Designing a nanobody against a phosphate ABC transporter substrate-binding protein from Glaciecola sp.

Target sequence: MPLVLAVHQDNEISSLDKKDVIDIYMGRYSTFPNGQIAKPVDFPTNSIERTTFYQALVGKTERKINAYWSRLLFSGRATPPLEASSKQAVIDLLGESTLIYIHKGDITKEMKIVYQL

Starting nanobody, numbered sequentially rather than by an antibody scheme: QVQLQESGGGLVAAGGSLRLSCAASGNNFKIEAMGWYRQAPGKERELVASITSSGSTKYADSVKGRFTISRDNAKNTVYLAMASLKPEDTAVYYCAALVYLLDDDDDDDYDLKIYWGQGTQVTVSS

In silico complex, binder last:
């Protein structure tokens, strides 16, 4: 059940490496490598997609990701990814600047895959 | 569950001083850091000062040299001494705590959450 990272078909980015995805999702950079704004989207809290994503990306439980963000928010250093309310909301949030993760079988014609987990 | 109780707010003339306190209470918790945030009307909530359990402090640039944060670890209490107050310091001040919730299941996994007080009004008259 592979997860992939996707952007809108019209996004200039065609590929990311794992470090790029980590840097964006963990709040280290607010831009894609080409300098354009990157707006990461998370699946809902406790969803299988969210749990699977962070385990594959950084080897961390969702609880540890939440702790990471609690520390950053308390210190005022960064803003977490936008949490979508459902899988459909993830699809609907797809825009010029967004970065999403999704199961490969759920990819739509408006998406292009930029990294496979 | 953790509850935070602020006190010490009020009305003060410009140039004056106030001291805010905030005590944390509850069961099965350990504090990693405590701090004070403020929110003026029409503005975003901002960090004013924070202090870790080991005593490391951080201050917003706008309050450095005028405000001092301190804590009593035994009482789980944080204090904010505010001196040389300006009308621009007028805001609701919120105590916040970054807290480990302790669990009987002693794995490497833990919950770390931010708890907020109800807020105390500080008004500095010109």
């Amino acid at each position: 059940m592979p997860l992939v990272l996707a952007v809108h078909q019209d996004n200039e980015i065609s590929s990311l490496d794992k470090k790029d995805v980590i840097d964006i999702y963990m709040g280290r950079y607010s831009t894609f490598p080409n300098g354009q704004i990157a707006k990461p989207v998370d699946f809902p809290t406790n969803s299988i997609e969210r749990t699977t994503f962070y385990q594959a990306l950084v080897g961390k439980t969702e609880r540890k990701i939440n702790a990471y963000w609690s520390r950053l928010l308390f210190s005022g250093r960064a803003t977490p990814p936008l949490e979508a309310s459902s899988k459909q909301a993830v699809i609907d949030l797809l825009g010029e600047s967004t970065l999403i993760y999704i199961h490969k079988g759920d990819i739509t014609k408006e998406m292009k895959i930029v990294y496979q987990l | 569950q953790v509850q935070l109780q602020e006190s010490g707010g009020g009305l003060v003339a410009a140039g004056g001083s106030l001291r805010l306190s905030c005590a944390a209470s509850g069961n099965n918790f350990k504090i990693e850091a405590m701090g004070w945030y403020r929110q003026a009307p029409g503005k975003e909530r901002e960090l004013v000062a924070s202090i870790t359990s080991s005593g490391s402090t951080k201050y917003a640039d706008s309050v450095k040299g005028r405000f001092t944060i301190s804590r009593d670890n035994a009482k789980n209490t944080v204090y904010l001494a505010m001196a040389s107050l300006k009308p621009e310091d007028t805001a609701v001040y919120y105590c916040a705590a970054l807290v480990y919730l302790l669990d009987d299941d002693d794995d490497d996994d833990y919950d770390l959450k931010i708890y907020w007080g109800q807020g105390t009004q500080v008004t500095v008259s010109s």

All structures and effects on binding described here are computed, not measured.

1. The A33V and L112P changes are predicted to hurt binding. In the reference, the best design so far, A33 in CDR1 rests against target F74. L112 in CDR3 packs against target A67 and R71 and makes a backbone hydrogen bond to target S70. The variant cannot be placed with confidence, so its contacts are unknown. Valine may crowd F74, and proline restricts the backbone and lacks an amide hydrogen. The starting design remains the reference.

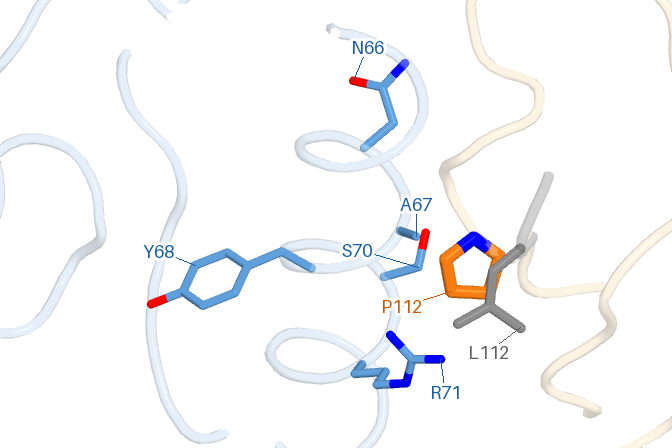
L112P, with the variant laid onto the earlier pose near target A67, S70 and R71; in close-ups the old side chain is gray, the new one orange and target residues blue. Throughout, dashed lines are the polar contacts of just the one model drawn; the discussion ignores those that don't recur across predictions.

2. Following A96R and I114Y, both in CDR3, predicted binding is reduced. A96 only grazes target F74, while I114 lies against target S70 and F74. No reliable pose emerges. Both replacements are larger, and arginine brings charge to a nonpolar spot, so poor fit around F74 is plausible. Neither is kept.

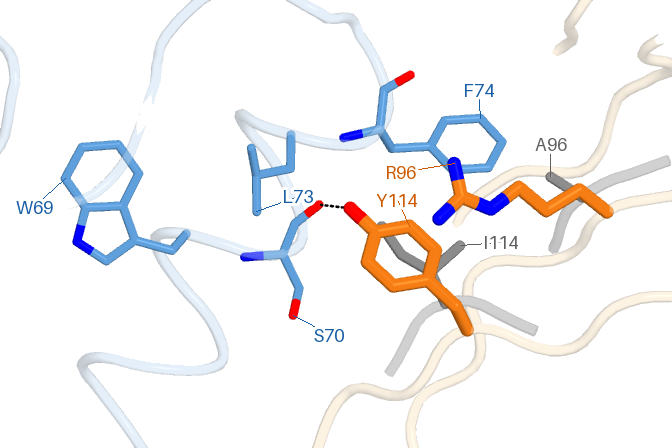
I114Y and A96R with target W69, S70, L73 and F74.

3. For binding to the target, A33S, V99A, D104G and D111E together are predicted to be beneficial. S33 stays small and keeps alanine's contact with target F74. Positions 99 and 104 in CDR3 make no lasting contact before or after, and E111 only brushes target R63, with which D111 formed a salt bridge. The contacts therefore do not explain the gain. This variant becomes the reference.

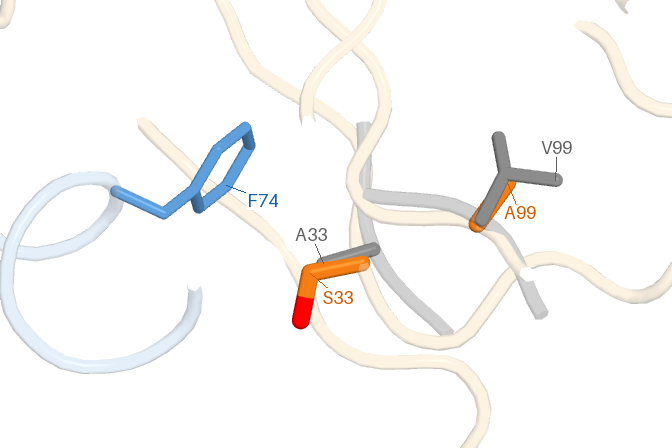
A33S and V99A with target F74.

4. The S33E, D103P and D109Y changes are predicted to hurt binding. S33 touches target F74, D103 has no steady partner, and D109 in CDR3 lies against target R63 and hydrogen bonds to it through the binder's backbone. The variant's pose is uncertain. It may suffer from a carboxylate beside a phenyl ring, a stiffer loop or the loss of an acid near arginine. Variant 3 stays the reference.

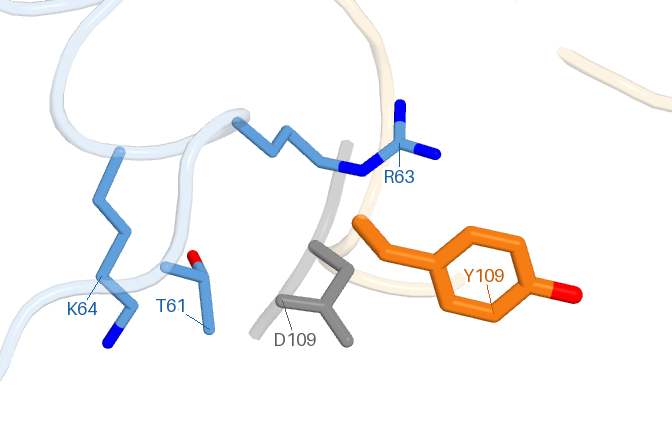
D109Y with target T61, R63 and K64.

5. Following D109E and E111Y, predicted binding is reduced. Both positions face target R63, D109 closely and E111 marginally, and the variant finds no dependable pose. Glutamate preserves the charge at 109 but lengthens its reach, while tyrosine swaps the charge at 111 for a ring. Either could upset the fit to R63, and both are dropped.

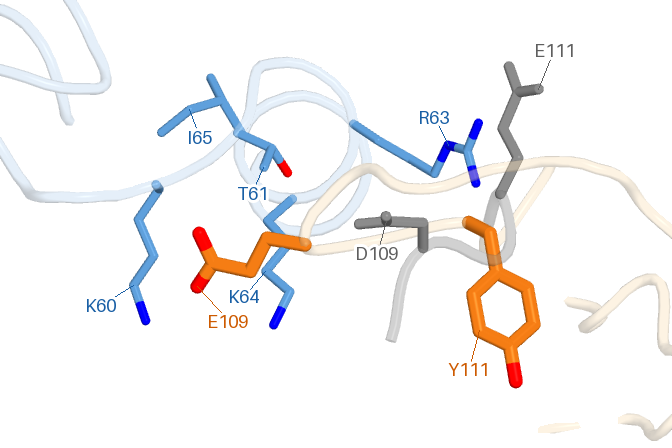
D109E and E111Y, with the variant laid onto the earlier pose near target T61, R63 and K64.

6. For binding to the target, S33T, G35A and L112Y are predicted to be very harmful. In CDR1, S33 contacts target F74 and G35 just reaches it. L112 sits against target A67, S70 and R71, with its backbone bonded to S70. The variant has no trustworthy pose. Every change adds bulk, which suggests that these sites have little spare room. The reference is unchanged.

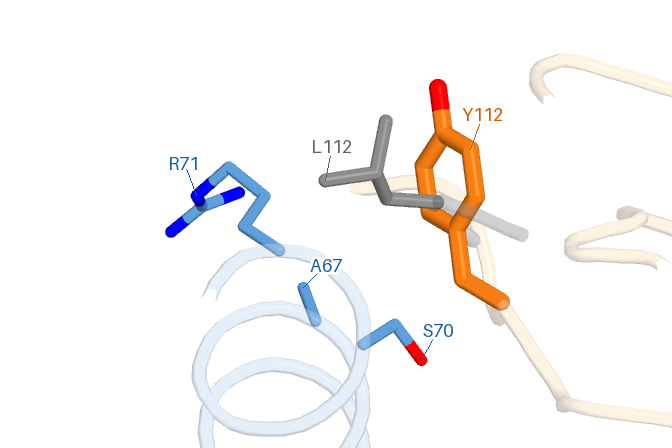
L112Y with target A67, S70 and R71.

7. The L98F and D109N changes are predicted to hurt binding severely. L98 in CDR3 lies against target S70, R71 and F74, and D109 against target R63. The model cannot settle on a placement for the variant. A rigid ring may not fit where leucine does, and asparagine keeps aspartate's shape but gives up its attraction to arginine. Neither is carried forward.

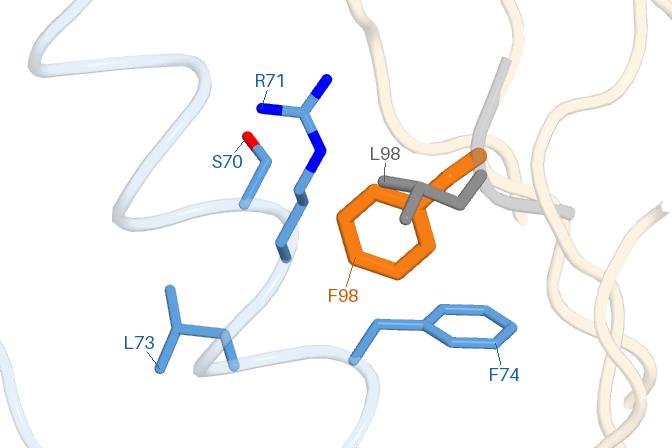
L98F, with the variant laid onto the earlier pose near target S70, R71, L73 and F74.

8. Following S33H, L112R and K113D, predicted binding is sharply reduced. S33 meets target F74, L112 covers target A67, S70 and R71, and K113 barely reaches target S70. With no credible pose, the cause is a matter of inference: histidine may crowd F74, and arginine puts a long, positive side chain near target R71. Variant 3 remains the reference.

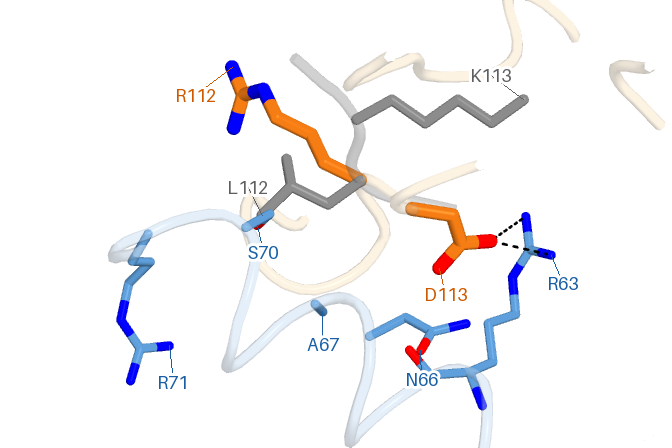
L112R and K113D with target R63, N66, A67, S70 and R71.

9. For binding to the target, S33L, A97M, L98N and I114V are predicted to be very harmful. All four original residues touch target F74, A97 only lightly. L98 and I114 also meet target S70, and L98 reaches target R71. The variant cannot be positioned reliably. Enlarging two residues while making another polar and trimming the fourth probably spoils the shape that receives F74. The set is discarded.

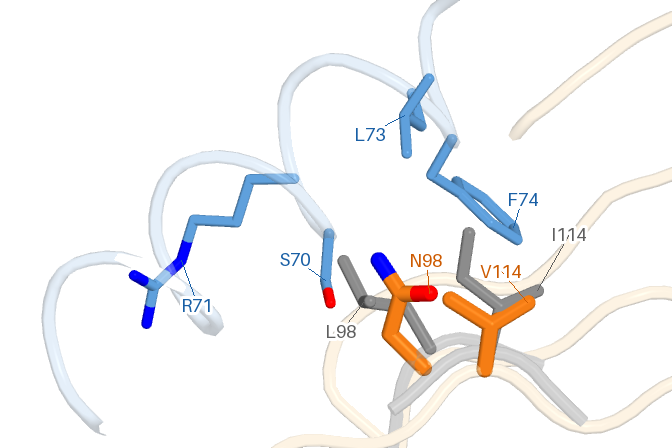
L98N and I114V, with the variant laid onto the earlier pose near target S70, R71, L73 and F74.

10. The S50G, S54G and L98T changes are predicted to help binding. In CDR2, position 50 still only skims target F74, and 54 stays out of contact. Where L98 met target S70, R71 and F74, the smaller T98 meets S70 and L73, and the pose shifts. Binder framework residue Y37 moves its hydrogen bond from the backbone of target F74 to that of L73, and gains packing against target L73 and T79. Binder E32 loses its packing and salt bridge with target R71. Smaller side chains may let the framework settle closer, though no single change can be credited. This is the new reference.

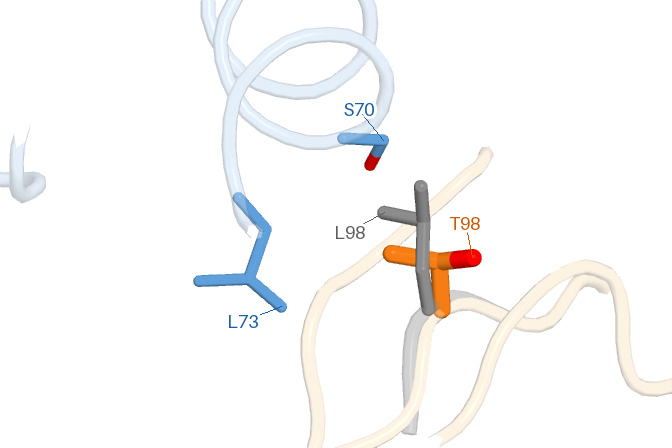
L98T with target S70 and L73, the old binder laid onto the new pose.

11. Following T98I, D109H, Y110K and I114F, predicted binding is greatly reduced. I98 adds target F74 to threonine's contacts. I114 packed against target W69, S70 and L73, whereas F114 gives up S70 and reaches target N66 and P80. H109 and K110 lose their predecessors' light contact with target R63, and binder framework residue E44 loses its salt bridge to target K39. The new hydrophobic contacts apparently do not compensate, and a more positive loop may suit R63 poorly. Variant 10 stays the reference.

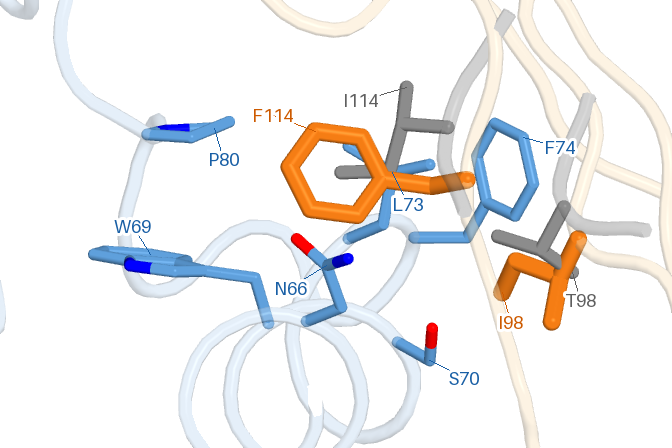
I114F and T98I with target N66, W69, S70, L73, F74 and P80.

12. For binding to the target, E32D, D106N and D107R are predicted to be beneficial. None of these positions holds a steady contact before or after. Elsewhere, the backbone of binder Y110 gains a hydrogen bond to target R63, and binder K113 comes to rest on target N66. The effect seems indirect: less repulsion within the very acidic CDR3 may let the loop sit differently. All three are carried into the reference.

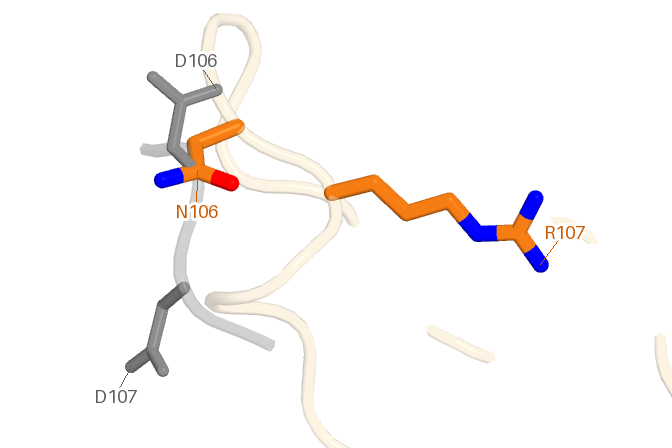
D107R and D106N, the old binder laid onto the new pose, with no target residue near enough to draw.

13. The L112F and I114L changes are predicted to hurt binding badly. F112 keeps leucine's contact with target S70 and adds a backbone hydrogen bond to target N66. L114 retains target W69 and L73 but trades S70 for N66 and P80. The bond from binder Y110 to target R63 disappears, as does the packing of binder K113 on N66. As in variant 11, position 114 leaves S70 and contact with R63 is lost, suggesting that side-chain shape here affects how the loop is seated. Variant 12 remains the reference.

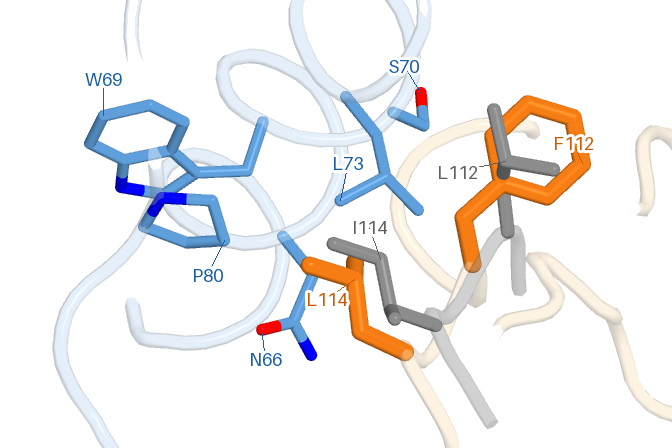
I114L and L112F with target N66, W69, S70, L73 and P80.

14. Following T52S in CDR2 and L101V in CDR3, predicted binding is enhanced. Both shorten side chains that have no stable target contact in either design. Binder D109 now forms a salt bridge with target R63, while binder K113 lets go of target N66. A small loop adjustment that favors the charge pair could account for the gain. This variant becomes the reference.

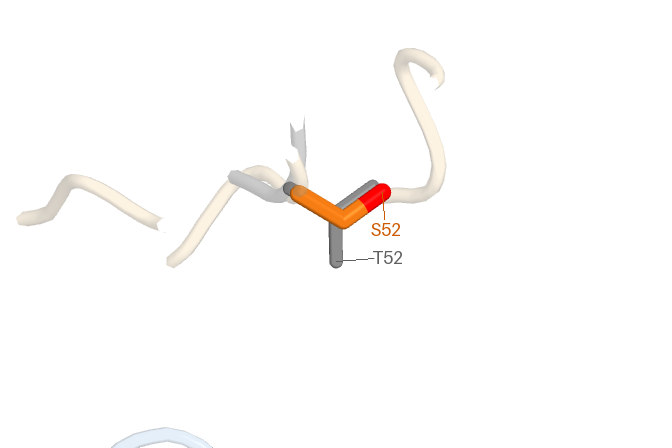
T52S, with no target residue near enough to draw.

15. For binding to the target, S33R, D109Y, E111L and L112F are predicted to be very harmful. In the reference, S33 touches target F74, D109 forms the salt bridge to target R63, E111 lies against that arginine, and L112 meets target S70. No convincing pose is found. Removing both acids beside R63 while enlarging 33 and 112 probably disturbs charge pairing and fit together. None is kept.

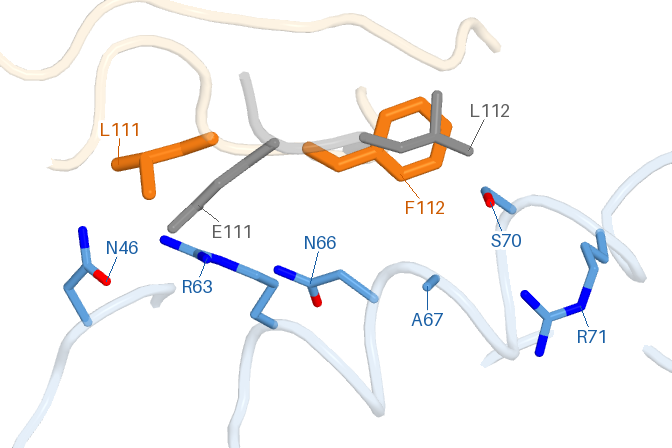
L112F and E111L with target R63, N66, A67, S70 and R71.

The best design overall is variant 14: QVQLQESGGGLVAAGGSLRLSCAASGNNFKIDSMGWYRQAPGKERELVAGISSGGSTKYADSVKGRFTISRDNAKNTVYLAMASLKPEDTAVYYCAATAYVLDGDNRDDYELKIYWGQGTQVTVSS

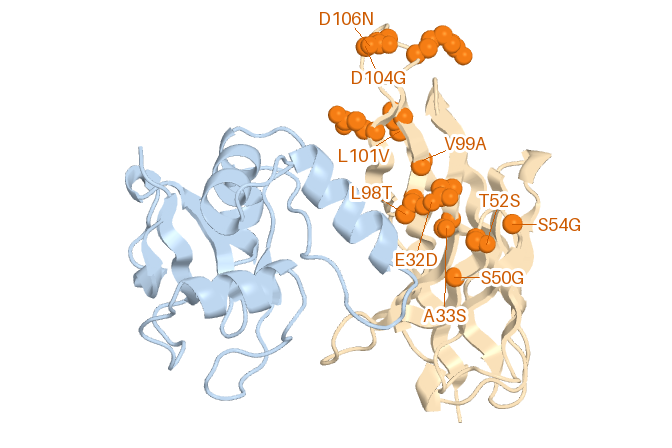
The whole final complex, with the target pale blue, the binder pale orange and side chains that differ from the start as orange spheres.

This design is predicted to bind far better than the start, although its modelled interface is only moderately confident. Every variant combines changes, so preferences at single positions are inferences.

The predictions favor a binder that encloses target L73 and F74. Binder S33, Y37, L47 and A96 surround F74, while Y37, I114 and W116 cover L73. Tyrosine suits 37 because it both packs and hydrogen bonds to the backbone of target L73. Binder T98, L112 and I114 lie against the target helix at S70, with I114 also reaching target W69. The favored side chains are small at 33, compact at 98, leucine at 112 and isoleucine at 114.

Polar contacts complete the interface. Target R63 is met by the acidic binder residues D109 and E111 and the backbone of Y110. In the framework, E44 pairs with target K39, and R45 hydrogen bonds to the backbone of target P80. The salt bridge to target R71 appears dispensable.

The predictions argue against extra bulk at binder positions 33, 96 and 98, and against replacing D109, L112 or I114, even with similar residues. They leave more room to trim side chains outside the interface and to reduce the negative charge in the part of CDR3 that does not touch the target.